# Tuning a nanobody against L-rhamnose mutarotase

The target is a bacterial L-rhamnose mutarotase, an enzyme that interconverts the α and β forms of the sugar rhamnose. The binder is a nanobody, a single antibody domain with three binding loops, CDR1 to CDR3.

Target sequence: MLRKAFVMQVYPDCHETYQQRHSPVWPELEQTLKAHGAHHYSIYLDEQRSLLFACVEIESEERWEAIAQTEICQRWWASMRELMPSNADNSPVSQPLKPVFYLE

Starting design: QVQLQESGGGLVQPGGSLRLSCAASGTGALILNMGWYRQAPGKERELVASILLDDKLEYAESVEGRFTISRDNVKNTLYLQMNSLKPEDTAMYYCRDLVTRSWGQGTQVTVSS

Residues are numbered sequentially along each chain, not by an antibody scheme.

The starting design lies across a patch of target strands and the loops around them. In CDR1, T27 and L30 rest against the target's Q48 and R49, while L32 touches the target's Q9 and N33 hydrogen-bonds to it. In CDR2, L52 meets the target's V93, and L53 covers its strand residues V7 and M8. In CDR3, V99 nestles among the target's Q9, Y11, P12 and P85, and R101 forms a salt bridge with the target's D13.

Each trial alters the working design, meaning the best one so far, and is compared with it. All structures and outcomes here are computed, and none is measured in an experiment.

## Trial 1: D54N

The binder with D54N is predicted to match the working design. In CDR2, D54 only grazes the target's N87, V93, S94 and Q95, and asparagine does the same. The change removes a negative charge while keeping the shape, so that charge seems to matter little in this pose. D54 stays.

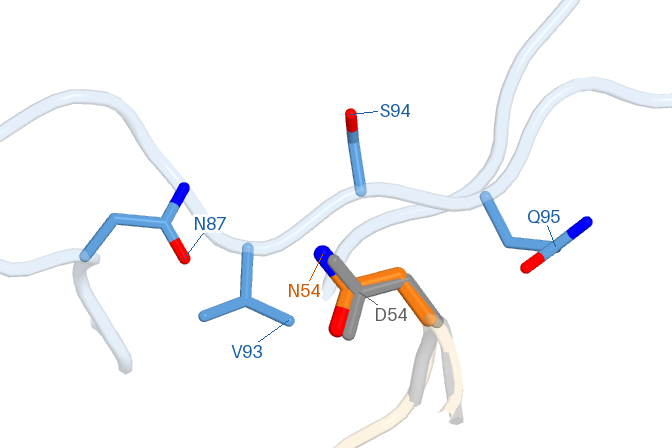
D54N beside the target's N87, V93, S94 and Q95, with the old side chain in gray, the new one in orange and target residues in blue. The close-ups each come from a single predicted structure, whose polar contacts are dashed; the description keeps to bonds found in a majority of the models.

## Trial 2: T27I

The T27I variant's predicted affinity stays about level with the working design's. Isoleucine leans on the target's Q48 as threonine does, while farther along CDR1, L32 loses its contact with the target's Q9. Both side chains branch close to the backbone, and threonine's hydroxyl appears dispensable here. The change is not kept.

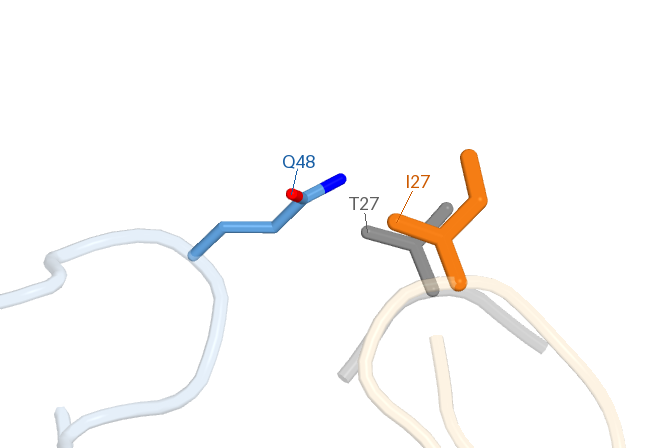
T27I next to the target's Q48.

## Trial 3: L30I

Adding L30I to the binder is expected to make little difference to binding. This CDR1 leucine lies against the target's R49, whereas isoleucine finds no lasting partner. Losing the contact at no clear cost suggests that it contributes little. The working design keeps L30.

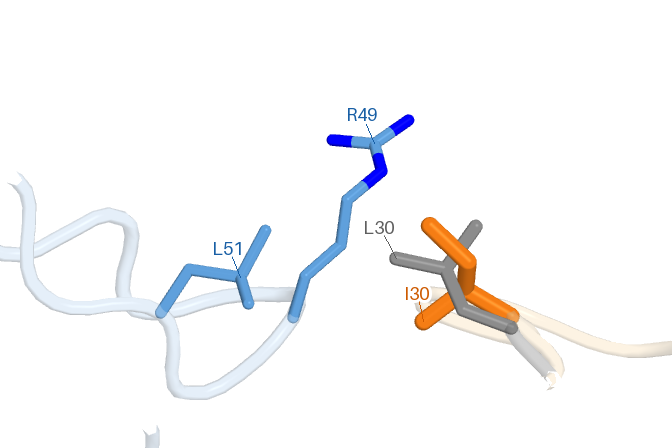
L30I with the target's R49 and L51.

## Trial 4: L32V

The binder with L32V is predicted to underperform the working design. L32 reaches from CDR1 to the target's Q9, and with valine the binder has no reliably modelled position. Valine is a carbon shorter and may fall short of the strand, though its branching could also disturb the loop. L32 stays.

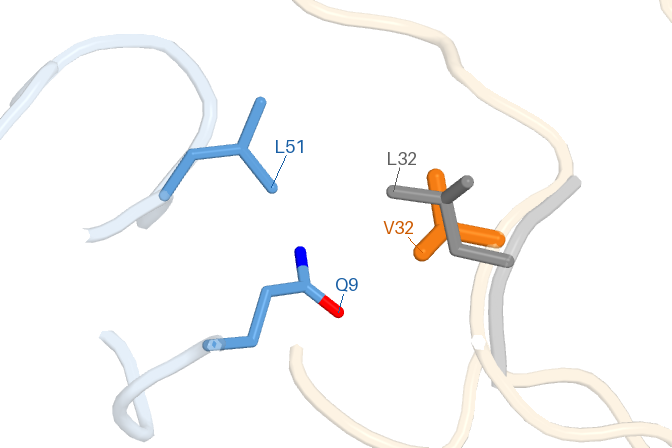
L32V near the target's Q9 and L51.

## Trial 5: N33F/L52I

The N33F/L52I variant's computed affinity sinks below the working design's. Beforehand, N33 hydrogen-bonds to the target's Q9 and L52 touches its V93; afterwards, the docking is too uncertain to read. A phenylalanine side chain cannot make that hydrogen bond, which is one plausible cost, but the two changes are not separated here. Both are dropped.

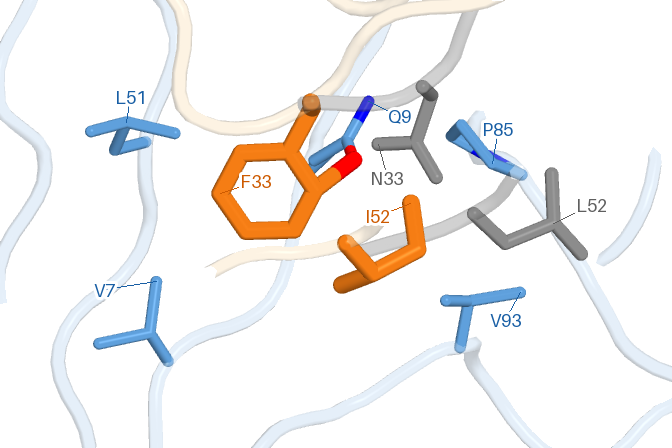
N33F/L52I among the target's V7, Q9, L51, P85 and V93.

## Trial 6: L53I

Adding L53I is expected to weaken binding. In CDR2, leucine covers the target's V7 and M8, while the isoleucine variant settles into no dependable pose. These side chains are equal in size and similarly greasy, so shape is the likely issue: a branch nearer the backbone may fit the strand less well. L53 stays.

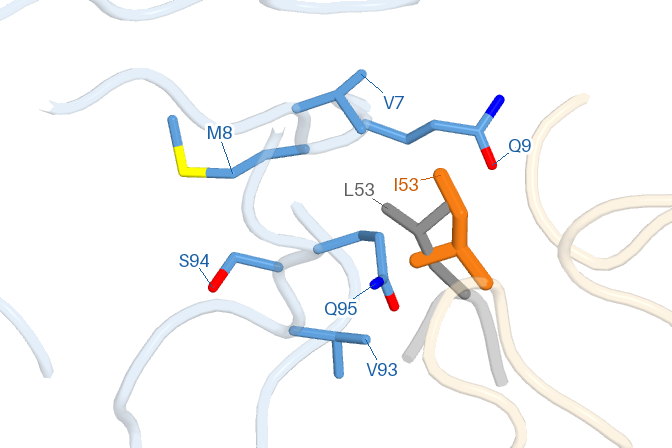
L53I with the target's V7, M8, Q9, V93, S94 and Q95.

## Trial 7: R101Y

The binder with R101Y falls behind the working design in predicted binding. R101 in CDR3 pairs its positive charge with the target's D13, and with tyrosine the binder's placement becomes uncertain. A neutral ring cannot replace a salt bridge, which may help hold the starting design in place. R101 is retained.

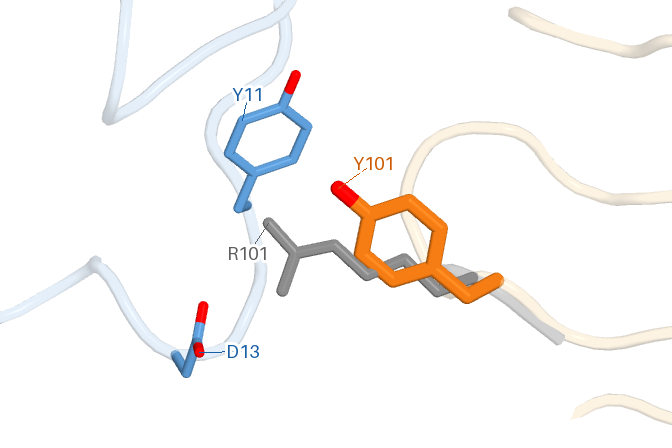
R101Y beside the target's Y11 and D13.

## Trial 8: N33M

The N33M variant's modelled affinity drops below the working design's. Methionine replaces the short amide that hydrogen-bonds to the target's Q9 with a longer, nonpolar chain, and no trustworthy pose emerges. This single change suggests that the polar contact is useful in the starting interface. It is discarded.

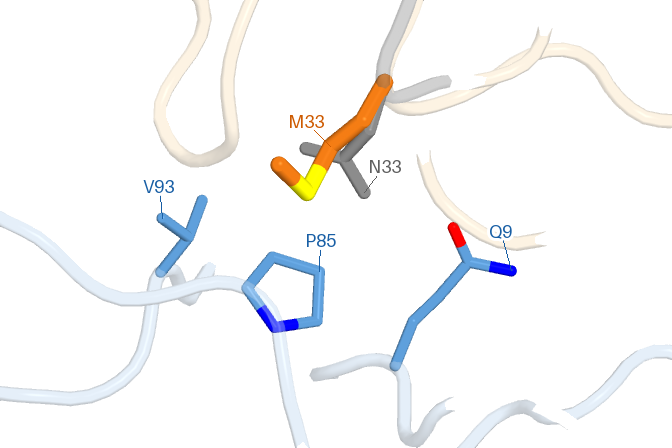
N33M, laid onto the earlier design's pose, with the target's Q9, P85 and V93.

## Trial 9: L52M/V99Y

Adding L52M/V99Y is predicted to make binding weaker. L52 originally meets the target's V93, and V99 sits among its Q9, Y11, P12 and P85. The variant cannot be placed with confidence. Tyrosine may be too bulky for valine's niche, or the flexible methionine may serve CDR2 poorly. Neither change goes forward.

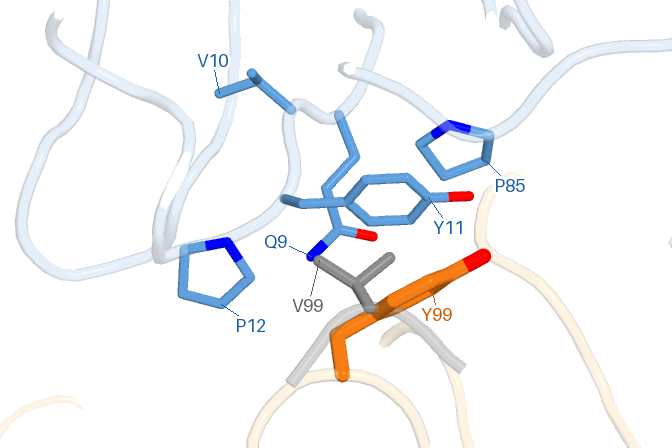
V99Y among the target's Q9, V10, Y11, P12 and P85.

## Trial 10: N33Y

The binder with N33Y is predicted to bind less well than the working design. The asparagine that bonds to the target's Q9 is gone, and the pose is again unresolved. Tyrosine can form hydrogen bonds, but its hydroxyl lies much farther from the backbone and probably cannot take over that role. The working design is unchanged.

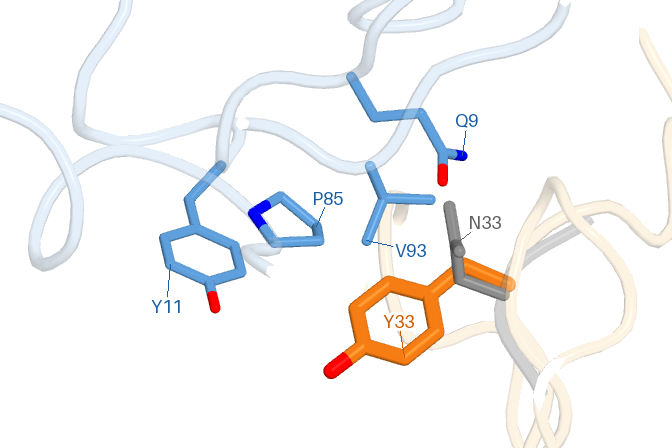
N33Y with the target's Q9, Y11, P85 and V93.

## Trial 11: N33Y/L52R

The N33Y/L52R variant's predicted affinity rises far above the working design's. Y33 trades the hydrogen bond to the target's Q9 for contact with its P85. R52 still touches the target's V93 and adds a hydrogen bond to its N87. Elsewhere, the binder's L53 picks up the target's Q9, and V99 lets go of P85.

Arginine seems well suited here, with a hydrocarbon stem to lie against valine and a polar tip to reach asparagine. Aromatic rings also tend to sit well on proline. Since N33Y alone is a setback, L52R is what turns the result around, perhaps by supplying a new polar anchor. L52R is not tried alone, so tyrosine's share of the gain is unknown. Both changes enter the working design.

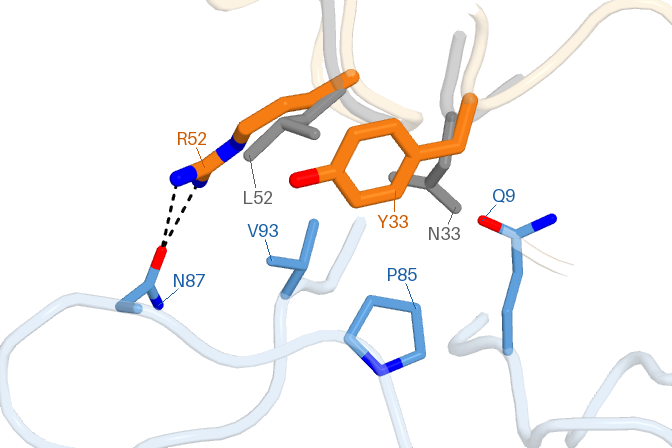
N33Y/L52R with the target's Q9, P85, N87 and V93.

## Trial 12: Y33D/D54N

Adding Y33D/D54N is expected to make binding much weaker. In the working design, Y33 rests on the target's P85 and D54 skims its V93, S94 and Q95; the variant has no clear docking. A small, charged aspartate is a poor substitute for a ring against proline, making Y33D the natural suspect. Still, D54N is only known to be harmless in the starting design. Both are rejected.

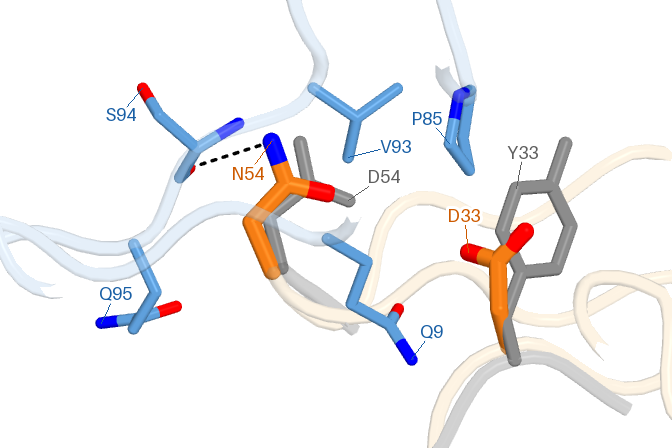
Y33D/D54N near the target's Q9, P85, V93, S94 and Q95.

## Trial 13: G28Y

The binder with G28Y is predicted to outbind the working design. Glycine has no side chain and only brushes the target's Q48 and R49, while tyrosine lies against both. Its CDR1 neighbor T27 gives up contact with Q48. The ring probably offers these long polar side chains a broad surface that more than repays the loss. G28Y is carried forward.

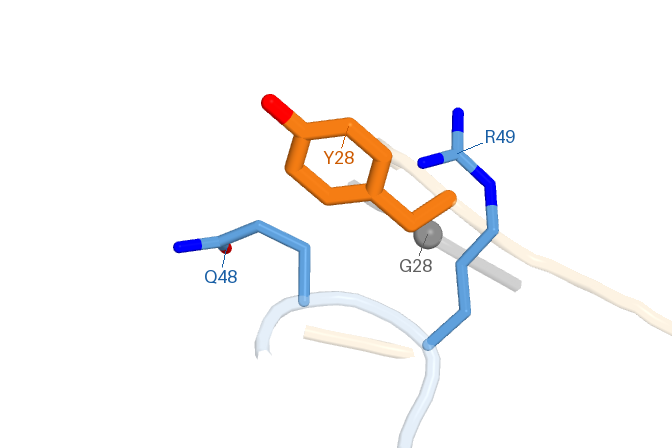
G28Y beside the target's Q48 and R49.

## Trial 14: L53I/D54N

The L53I/D54N variant's computed affinity falls far below the working design's. L53 now spans the target's V7, M8, Q9 and Q95, but isoleucine keeps only V7 and Q9. D54, which by now rests on the target's V93, gives way to an asparagine that hydrogen-bonds to the backbone of the target's S94 and touches its Q95. Meanwhile, the binder's R52 loses its hydrogen bond to N87.

The new bond apparently cannot make up for what is disturbed around it. Poorer strand coverage fits the earlier L53I result, though either change may contribute. Neither is kept.

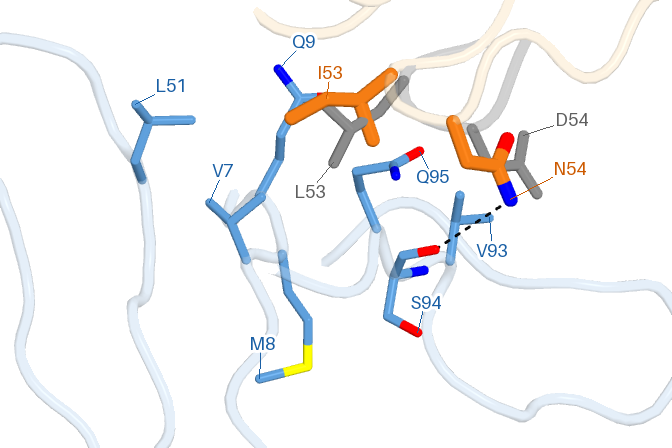
L53I/D54N with the target's V7, M8, Q9, L51, V93, S94 and Q95.

## Trial 15: V99M

Adding V99M is predicted to make binding tighter. In CDR3, valine touches the target's Q9 and Y11. Methionine keeps both and also reaches the target's P85, a contact this position lost with N33Y/L52R. Its longer, flexible, nonpolar chain probably bridges the gap without crowding its neighbors. V99M joins the working design.

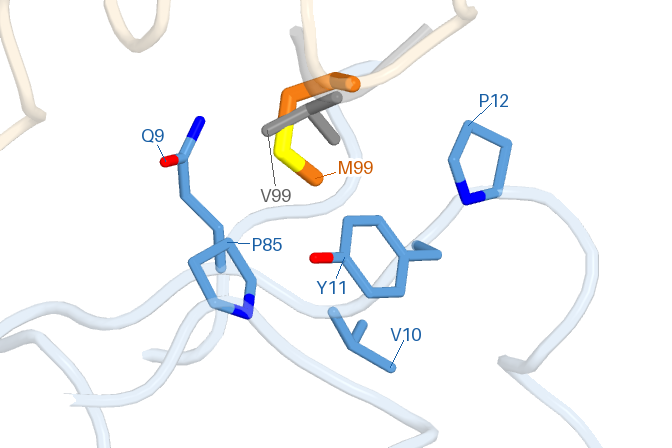
V99M among the target's Q9, V10, Y11, P12 and P85.

## Trial 16: L32V/Y33M

The binder with L32V/Y33M is predicted to underperform the working design by a wide margin. L32 lightly touches the target's Q9 and L51, and valine retains only the faint Q9 contact. M33 meets the target's P85, as Y33 does. These small shifts do not explain so large a drop. Methionine may cover proline less well than a ring, but L32V is also unfavorable alone in the starting design. Both changes are dropped.

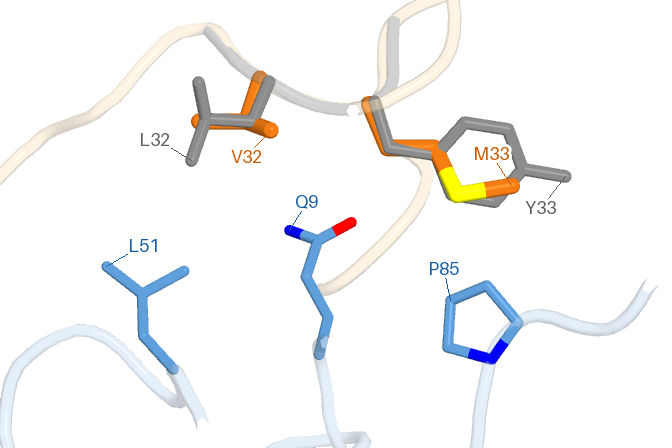
L32V/Y33M near the target's Q9, L51 and P85.

## Trial 17: L57T

The L57T variant's predicted affinity remains roughly level with the working design's. Neither leucine nor threonine at this CDR2 position makes a persistent contact with the target, which probably explains why a smaller, more polar residue is tolerated. The binder's M99 gains a contact with the target's V10, without clear benefit. L57 stays.

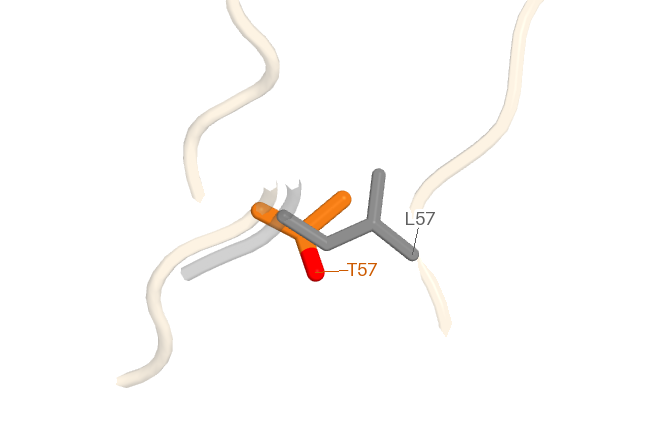
L57T, with no target residue close enough to be drawn.

## The final design

The best design carries G28Y/N33Y/L52R/V99M. It is predicted to bind far better than the starting design, and its interface is modelled with confidence.

Final sequence: QVQLQESGGGLVQPGGSLRLSCAASGTYALILYMGWYRQAPGKERELVASIRLDDKLEYAESVEGRFTISRDNVKNTLYLQMNSLKPEDTAMYYCRDLMTRSWGQGTQVTVSS

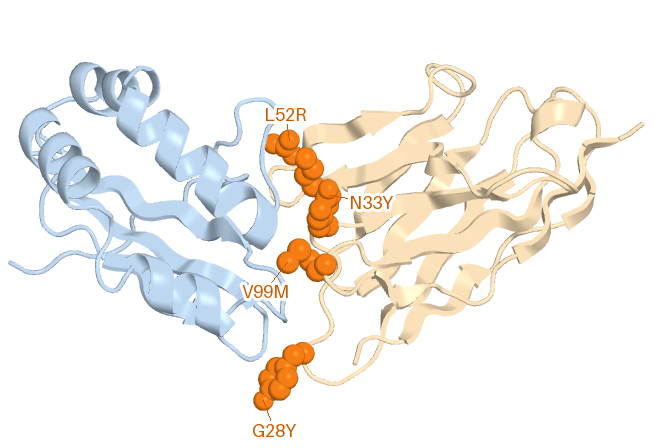
The whole final complex, with the target in pale blue, the binder in pale orange and the side chains that differ from the start as orange spheres.

## What this target wants from a binder

The predictions favor a binder that covers the target's V7–Q9 strand and reaches the loops around it. On the strand, they prefer leucine at binder position 53, which also touches the target's Q95. Beside it, arginine at 52 lies along the target's V93 and hydrogen-bonds to its N87, while tyrosine at 33 rests on its P85. These two are best carried together, since the tyrosine is unfavorable without the arginine.

Toward the edges, the predictions favor side chains with more reach: tyrosine at 28 against the target's Q48 and R49, and methionine at 99 across its Q9, Y11 and P85. The binder's L30 and D54 add contacts with the target's R49 and V93, although both tolerate a conservative swap in the starting design.

The predictions argue against moving the branch toward the backbone at 32 or 53, as L32V and L53I do, and against removing N33's hydrogen bond with no new anchor elsewhere. Tyrosine at 99 and aspartate or methionine in place of Y33 also look risky, though that evidence comes from paired changes. R101Y is unfavorable in the starting design, so keeping R101 is prudent, even though its salt bridge is not among the final contacts.